Sequence edits to a minibinder against a SnoaL-like domain-containing protein

The target was a SnoaL-like domain-containing protein.

Target sequence: MTTLQDLATRLDQVEAELALHRLAHDYCVGADHRDPVRWEAIWTADAAWETSPDQIFTGIEAIRAAVEQQWQAFPIMQHATANHTVEIDGAAATGRSDVVVLVQLRDHRWIAGGGTYEDEYRREEGSWRIARRRVVRPFDLAPLAPSDGPVYVDEPARANARHADEPHQ

Starting binder sequence: MEEEFRRIFEEMMEQARKMIFNLSDEEYREIRRELSRVLEEFIRESSRESSEEALREFRRKLIHILSDYVLEEYRGLI

A model of the two together, with the target as the first chain:
Amino acid sequence: MTTLQDLATRLDQVEAELALHRLAHDYCVGADHRDPVRWEAIWTADAAWETSPDQIFTGIEAIRAAVEQQWQAFPIMQHATANHTVEIDGAAATGRSDVVVLVQLRDHRWIAGGGTYEDEYRREEGSWRIARRRVVRPFDLAPLAPSDGPVYVDEPARANARHADEPHQ
Amino acid sequence: MEEEFRRIFEEMMEQARKMIFNLSDEEYREIRRELSRVLEEFIRESSRESSEEALREFRRKLIHILSDYVLEEYRGLI
Repeated sequence: MTTLQDLATRLDQVEAELALHRLAHDYCVGADHRDPVRWEAIWTADAAWETSPDQIFTGIEAIRAAVEQQWQAFPIMQHATANHTVEIDGAAATGRSDVVVLVQLRDHRWIAGGGTYEDEYRREEGSWRIARRRVVRPFDLAPLAPSDGPVYVDEPARANARHADEPHQ
Repeated sequence: MEEEFRRIFEEMMEQARKMIFNLSDEEYREIRRELSRVLEEFIRESSRESSEEALREFRRKLIHILSDYVLEEYRGLI
């Protein structure tokens, strides 16, 4: 006979896994849509965001400042994460996911890149948060791709109504 | 138009600190030297008849240089 406690435990496990997957989504949505409230909500106060071996942001204030600097550097960002797996052990969990990202530079060039996130999560007062995210094996699919300016040939309003954004016509 | 070019130059140097993480004093001076060379080029070659177009081209060239520095900083880490 399944007890009420057994069912509550199983539900808690399912809810935890769903919450951890939501953190991966909220990371992308918070960064890409310039949402500081969503961005700050996914981290523990003492979290570490390790964007490279030499670039680690520790604590929520540093992590907030870092994404705000990315917002200054990149007019457009789009992350897509996939293959998110998690292992839950009580109030702690680990996870791994893959990411592909597109960003636009201020001179309108585009970068495609990606890598893998290795995560540690912690449940605090009923909420799961990222305690550590480390980017491993980053790659850039189009390093220093040449661009003399954006080409938006499929934008009807731009094509029909105005000068091209290209340096000359 | 020298005054307008210098104003854009200083604006771009201020933007560099906002756009680039952990910008060291050495890196800042390097960026400043590179942008200064472009500034001096545009001051020498400016035309009064084309002042608006020249300012737009100057800004575009400085933004492109800064974007190269951003690319090197963020490559593979985005």

All structures and effects on binding described here came from computational prediction and are best read as plausible estimates, since none was measured.

In round 1, the edit Met19Ile, in the binder's first helix, left predicted affinity essentially unchanged. The methionine had rested against target Ala73 and Arg106, whereas the shorter, branched isoleucine lay against target Gln72 and Ala73. Elsewhere, binder Ile78 lost contact with target Val103. Either aliphatic side chain appeared able to cover the patch around Ala73, and the starting design remained the parent.

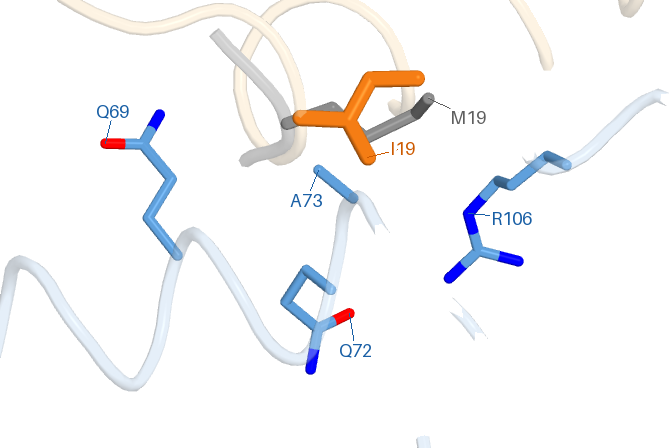
Met19Ile beside target Gln69, Gln72, Ala73 and Arg106, with the old side chain in gray, the new one in orange and target residues in blue. The close-ups each come from a single predicted structure, whose polar contacts are dashed; the discussion ignores those that don't recur across predictions.

Round 2 introduced Val70Leu in the third helix, and computed binding went down. Valine had sat against target Phe74, but leucine only grazed that ring and the neighboring target Ala73 and Leu105. The binder shifted on the target, losing the salt bridge from its Arg75 to target Asp140 and the contact from its Leu77 to target Thr51. The longer side chain probably fitted the space poorly, despite being just as hydrophobic. Valine was retained.

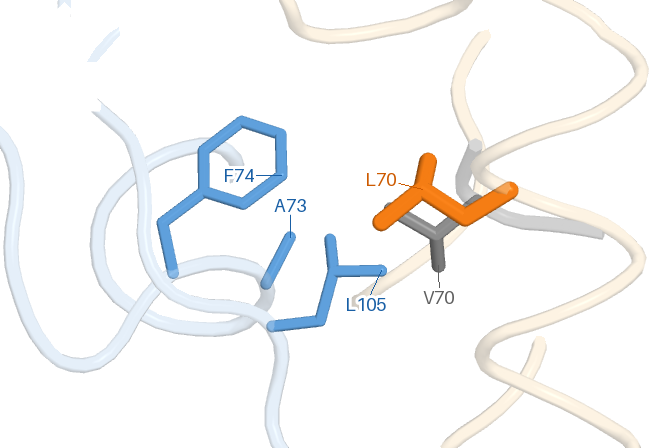
Val70Leu with target Ala73, Phe74 and Leu105.

Ile63Thr, also in the third helix, made no appreciable difference to predicted binding in round 3. Threonine met target Arg106 and Asp107 as isoleucine had, although binder His64 lost contact with target Arg109. This charged target loop evidently accepted a smaller, more polar neighbor with the same branched shape. The edit was not kept.

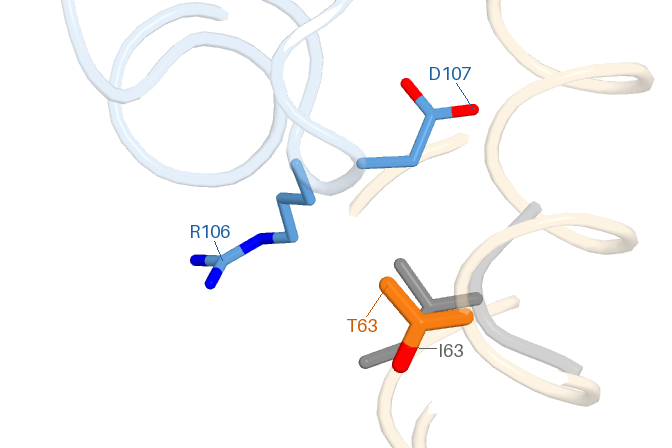
Ile63Thr next to target Arg106 and Asp107.

In round 4, Phe21Met/Asn22Gly, in the loop after the first helix, gave about the same predicted affinity as the parent. Methionine preserved the phenylalanine's contacts with target Phe57 and Gln69 and also reached target Ala66. Neither asparagine nor glycine at position 22 engaged the target consistently. Binder Arg75 lost its salt bridge to target Asp140, and binder Ile78 parted from target Val103. An aromatic ring at position 21 thus seemed dispensable, and the parent stayed as it was.

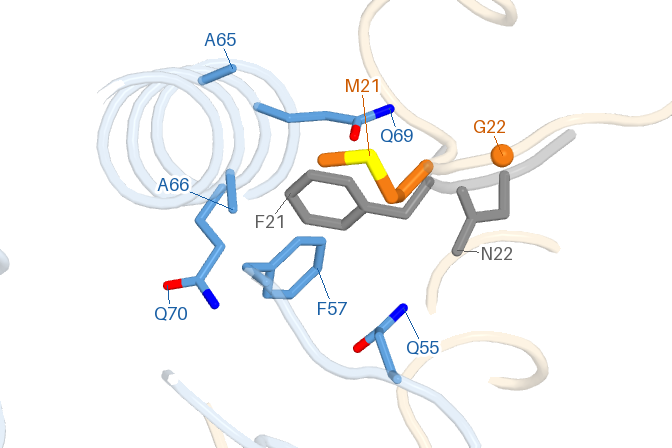
Phe21Met/Asn22Gly with target residues including Phe57, Ala66 and Gln69.

The round 5 edit, His64Tyr in the third helix, was predicted to impair binding. Histidine had formed a hydrogen bond with target Asp107 while lying against target Arg109. Tyrosine touched both but made no such bond, and binder Ile78 again lost target Val103. Because that last contact had also disappeared in neutral rounds, the missing hydrogen bond was the likelier cause: the tyrosine hydroxyl sits farther from the backbone than the histidine nitrogens do. Histidine was kept.

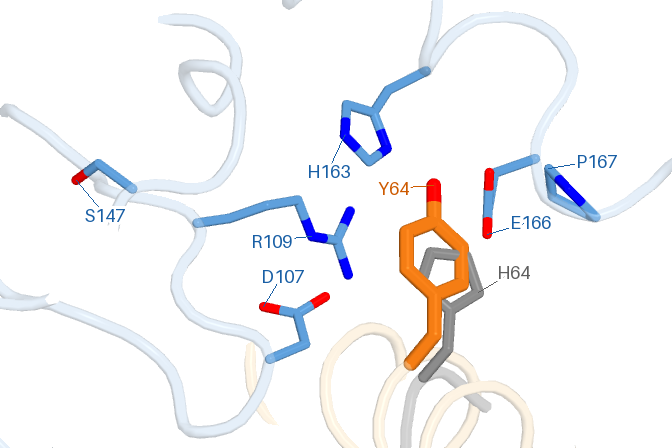
His64Tyr with nearby target residues, including Asp107 and Arg109.

Round 6 combined Glu72Asp/Glu73Lys, late in the third helix, and computed binding held level. Binder position 72 made no lasting contact with either side chain, and position 73 only brushed target Gln55 before and after the charge reversal. Binder Tyr74 gained target Ala73, while binder Leu77 gained target Trp49 and a backbone hydrogen bond to target Gln70. Against this, binder Ile20 lost its backbone hydrogen bond to target Gln69, and Ile78 lost target Val103. These changes may have offset one another, and neither edit was adopted.

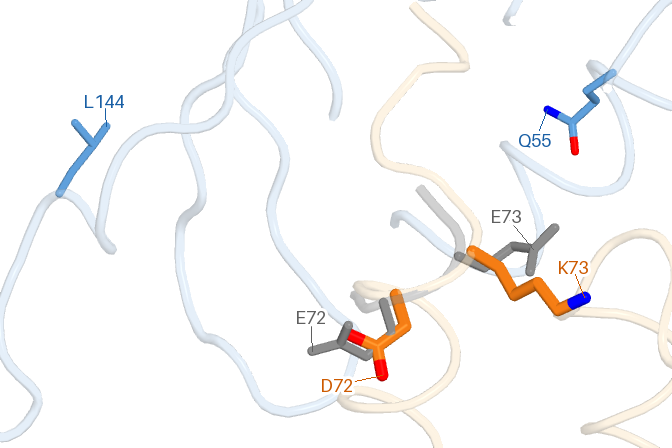
Glu72Asp/Glu73Lys with target Gln55 and Leu144.

With Ile20Lys/Leu77Met in round 7, predicted affinity neither rose nor fell appreciably. In the loop after the first helix, lysine kept only a marginal contact with target Gln69, to which the isoleucine backbone had been hydrogen bonded. In the C-terminal tail, methionine retained the leucine's contact with target Thr51 and extended to target Gln55. Other contacts were traded: binder Gly76 gained a backbone hydrogen bond to target Asp140, for example, while binder Val70 left target Phe74. The parent was unchanged.

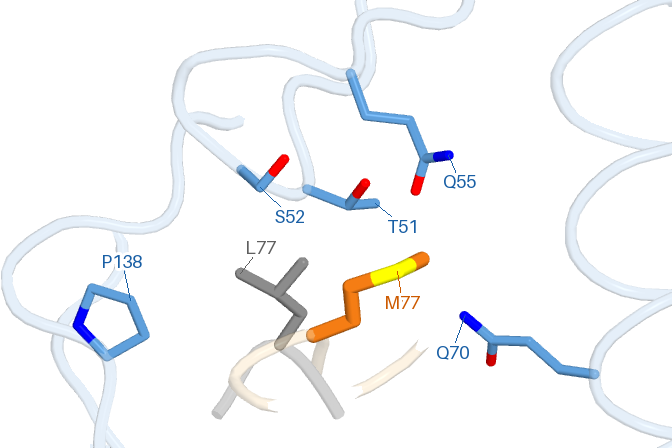
Leu77Met with target residues including Thr51, Ser52 and Gln55.

Round 8 paired Ile20Lys/Ser67Asp, and predicted affinity fell sharply. In the parent, Ile20 had supplied its backbone hydrogen bond to target Gln69, and Ser67, in the third helix, had lain against target Leu105 and Asp107 and bonded to the Asp107 backbone. The variant could not be placed reliably on the target, so there were no new contacts to interpret. Lys20 had been tolerated in round 7, but this round could not distinguish an effect of Asp67 from one of the combination. The pair was discarded.

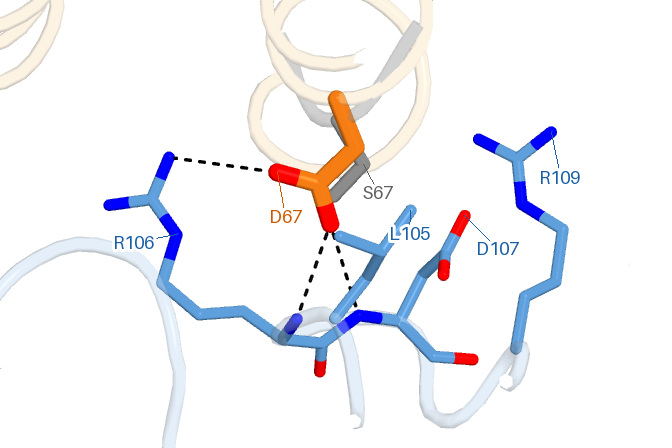
Ser67Asp with target Leu105, Arg106, Asp107 and Arg109.

In round 9, Leu71Ile/Ile78Phe produced a comparable predicted binder. Leu71, in the third helix, had touched target Ile111, and isoleucine added target Leu105 and Pro143, while binder Ser67 lost Leu105. At the C terminus, phenylalanine occupied the same hydrophobic site as isoleucine, formed by target Phe74, Val101 and Val103. The site therefore seemed to have room for a ring, though the pair was not carried forward.

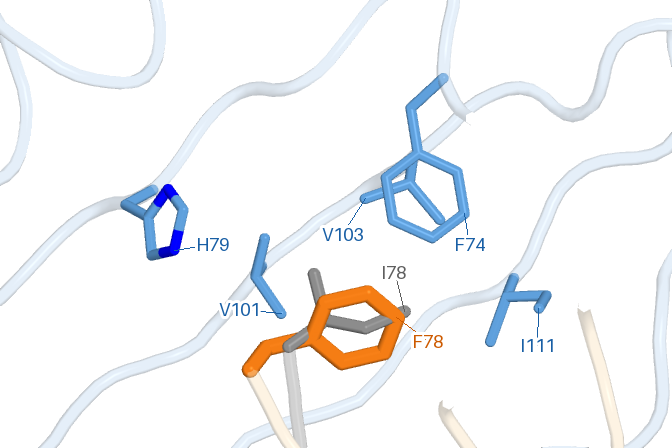
Ile78Phe among target residues including Phe74, Val101 and Val103.

Computed binding was essentially unaffected by Ile63Val in round 10. Valine kept the isoleucine's contacts with target Arg106 and Asp107, although binder Lys18 lost its backbone hydrogen bond to target Gln69. Together with the threonine result, this suggested that a small branched side chain sufficed at position 63. The parent kept isoleucine.

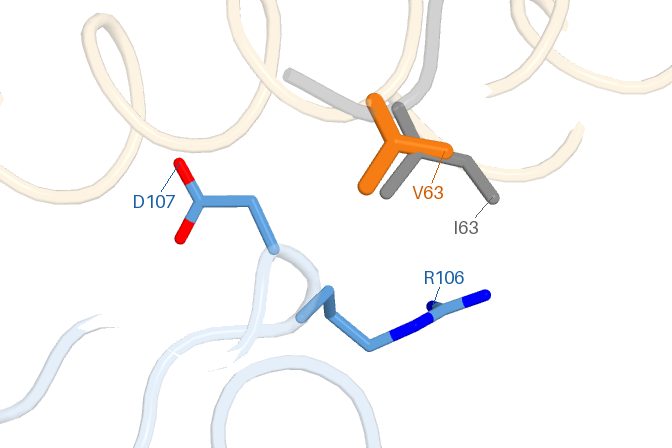
Ile63Val beside target Arg106 and Asp107.

Round 11 tested Lys18Gly, near the end of the first helix, with no clear change in predicted affinity. Lysine had lain along target Gln72 and bonded through its backbone to target Gln69, whereas glycine made only glancing contact with either. Binder His64 also lost target Arg109, and binder Arg75 lost its salt bridge to target Asp140. These contacts apparently contributed little, and the edit was set aside.

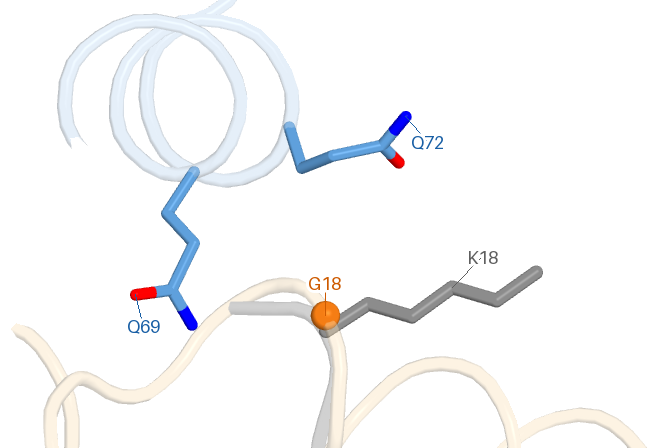
Lys18Gly with target Gln69 and Gln72.

In round 12, Phe21Pro/Ile78Phe increased predicted affinity. Proline lay against target Gln55 and Phe57, where phenylalanine had touched Phe57 and Gln69. The new Phe78 retained the contacts with target Phe74, Val101 and Val103, and binder Gly76 gained a backbone hydrogen bond to target Asp140. Proline may have stiffened its loop, and the terminal ring may have filled its site more completely. Ile78Phe had been neutral alongside Leu71Ile, but neither of the present edits was tested alone, so the credit belonged to the pair. This variant became the parent.

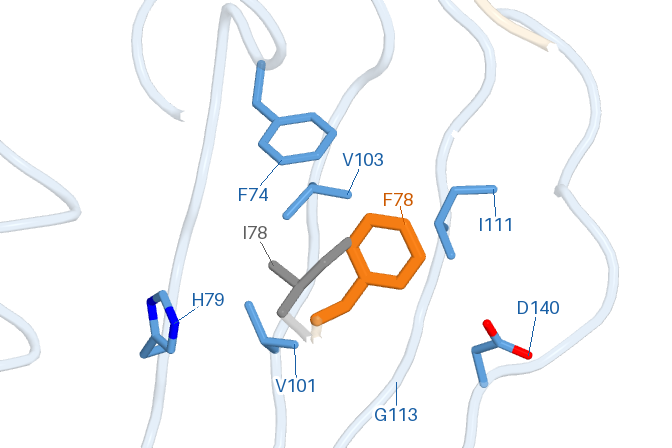
Ile78Phe with target residues including Phe74, Val101, Val103 and Asp140.

Met19Phe/Ile20Leu, in round 13, gave a much poorer predicted binder. In this parent Met19 spanned target Gln72, Ala73 and Arg106, but phenylalanine kept only Arg106. Leu20 had no persistent contact in place of the isoleucine's backbone hydrogen bond to target Gln69. Binder Arg17 also lost its bond to Gln69, and Pro21 left target Gln55 and Phe57. New contacts from binder Asn22 to target Gln69 and from Phe78 to target Met77 evidently did not compensate. The edits seemed to have unseated the end of the first helix and its loop, and both were dropped.

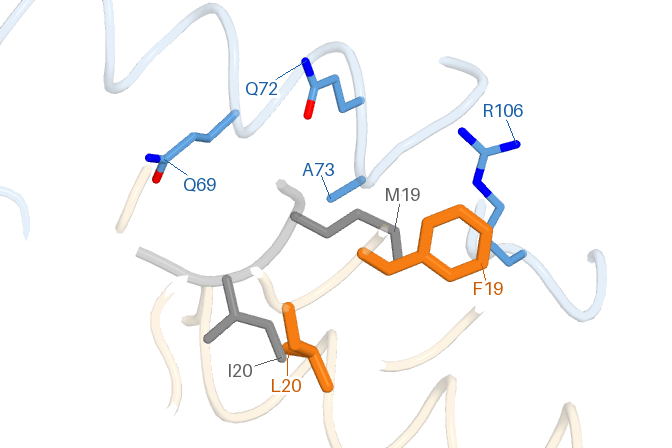
Met19Phe/Ile20Leu with target Gln69, Gln72, Ala73 and Arg106.

Round 14 made the single edit Met12Glu in the first helix, and computed binding went up. Methionine had not engaged the target consistently, whereas glutamate formed a salt bridge with target Arg106. Binder Pro21 additionally reached target Gln69 and binder Glu73 hydrogen bonded to target Gln55, while Arg17 lost its backbone bond to Gln69. The gain most plausibly came from giving the positively charged arginine an acidic partner at a previously unused position. Glu12 was carried into the new parent.

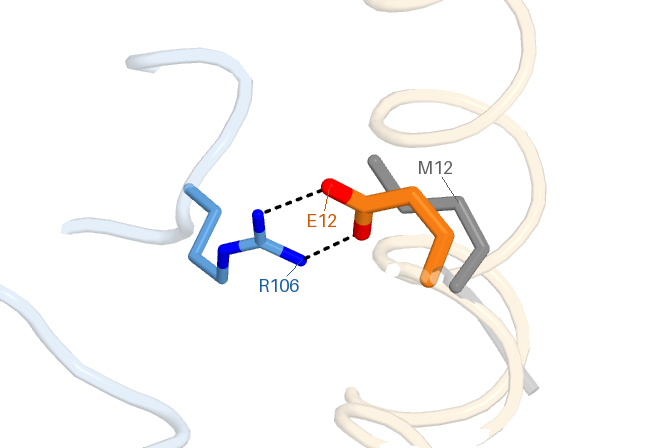
Met12Glu and target Arg106.

In round 15, Ser67Asp by itself left predicted affinity about where it was. Aspartate kept the serine's contacts with target Leu105 and Asp107, added target Arg106, and hydrogen bonded to the backbone of both Arg106 and Asp107. Binder Arg17 regained its bond to target Gln69, and His64 regained contact with target Arg109, adding a backbone hydrogen bond. The new carboxylate also lay close to that of target Asp107, and repulsion may have cancelled these gains. Aspartate was thus tolerated in this background, so the round 8 result could not be ascribed simply to its charge. The parent retained serine.

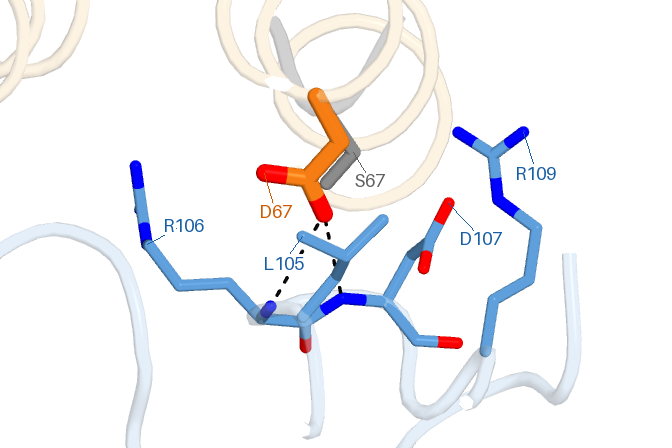
Ser67Asp beside target Leu105, Arg106, Asp107 and Arg109.

The round 16 pair, Ser67Asp/Leu77Gln, was predicted to improve binding. Asp67 made the same contacts as in the previous round. In the tail, glutamine preserved the leucine's contacts with target Thr51 and Ser52 and added a hydrogen bond to Thr51. Binder Asn22 gained a hydrogen bond to target Gln55, and Arg17 and His64 again recovered target Gln69 and Arg109, respectively. Since Ser67Asp alone had been neutral on this parent, the gain pointed to Gln77, alone or in concert with Asp67. An amide probably suited these hydroxyl-bearing target residues better than a hydrocarbon did. Both edits entered the parent.

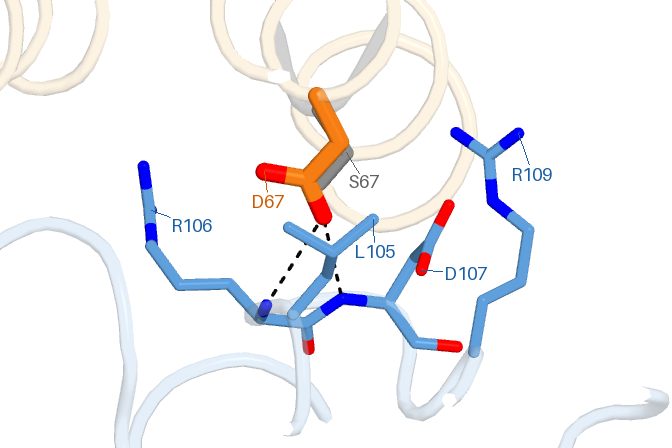
Ser67Asp with the target's Leu105, Arg106, Asp107 and Arg109.

Predicted affinity decreased steeply with Met19Asp/Asp67Asn in round 17. Asp19 kept target Ala73 and formed a salt bridge with target Arg106, but lost the methionine's contact with target Gln72. Binder Arg17 and Ile20 both lost their backbone hydrogen bonds to target Gln69, and Pro21 left target Gln55. Asn67 removed the like-charge pairing with target Asp107 and kept the bonds to the target backbone, though it no longer pressed against Arg106. The edits were not separated, but the losses clustered around position 19, suggesting that a salt bridge could not replace the methionine's nonpolar bulk. Neither edit was kept.

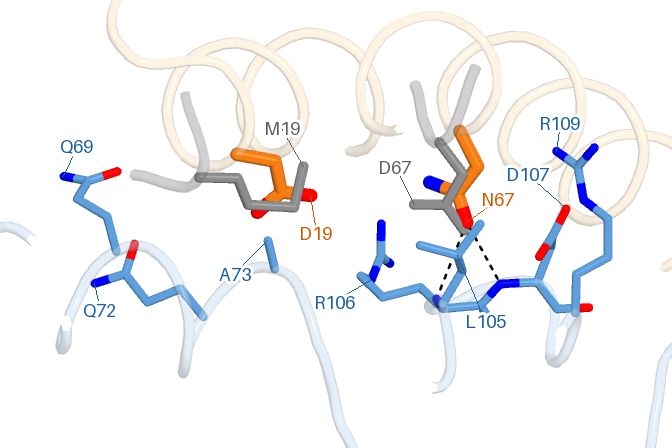
Met19Asp/Asp67Asn with target residues including Gln69, Gln72, Ala73, Arg106 and Asp107.

In round 18, Glu12Leu/Ser51Tyr sent computed binding far down. Leucine gave up the glutamate's salt bridge to target Arg106 and found no other stable partner. Binder Gln15 switched its hydrogen bond from target Gln72 to Arg106. Binder position 51, in the third helix, made no regular contact as either serine or tyrosine. Loss of the salt bridge was consistent with round 14, although an indirect effect of Tyr51 on the binder's fold could not be excluded. The parent was retained.

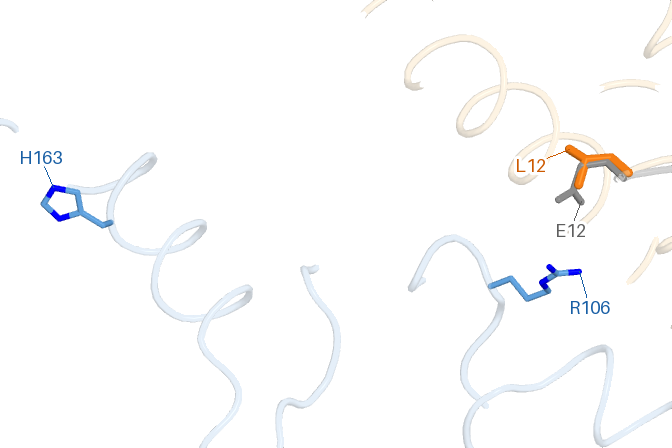
Glu12Leu with target Arg106 and His163.

The best design overall was the round 16 variant, which carried Met12Glu/Phe21Pro/Ser67Asp/Leu77Gln/Ile78Phe. It was a far better predicted binder than the starting design, and its interface was modelled with confidence.

Final binder sequence: MEEEFRRIFEEEMEQARKMIPNLSDEEYREIRRELSRVLEEFIRESSRESSEEALREFRRKLIHILDDYVLEEYRGQF

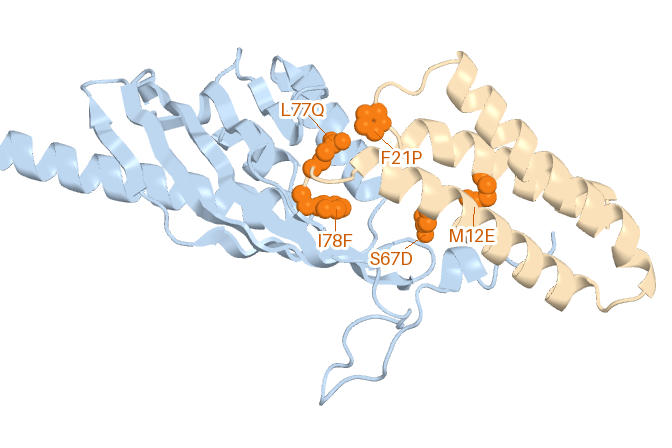
The whole final complex, with the target in pale blue, the binder in pale orange and the side chains that differ from the start as orange spheres.

Taken together, the predictions favored a binder that met the target's charged Arg106 to Arg109 loop with well-placed polar groups. These were a glutamate at position 12 for target Arg106, a histidine at 64 to hydrogen bond with target Asp107, and serine or aspartate at 67 to bond with the loop's backbone. Binder Asp68 paired with target Arg109 but was never varied. The hydrophobic part of the site was served by a compact valine at 70 against target Phe74, leucine or isoleucine at 71 against target Ile111, and phenylalanine or isoleucine at 78 among target Phe74, Val101 and Val103. Next to that terminal residue, the predictions preferred a glutamine at 77 that could hydrogen bond to target Thr51. Around the end of the first helix, they favored an aliphatic residue at 19 over target Gln72 and Ala73, backbone hydrogen bonds to target Gln69, and proline at 21 against target Phe57, tested only together with Phe78.

Binder positions 18, 63, 72 and 73 tolerated the substitutions tried. The predictions argued against leucine at 70 and tyrosine at 64. On the less direct evidence of paired edits, they also disfavored an aromatic or acidic residue at 19, removal of the acid at 12, and lysine at 20 combined with aspartate at 67.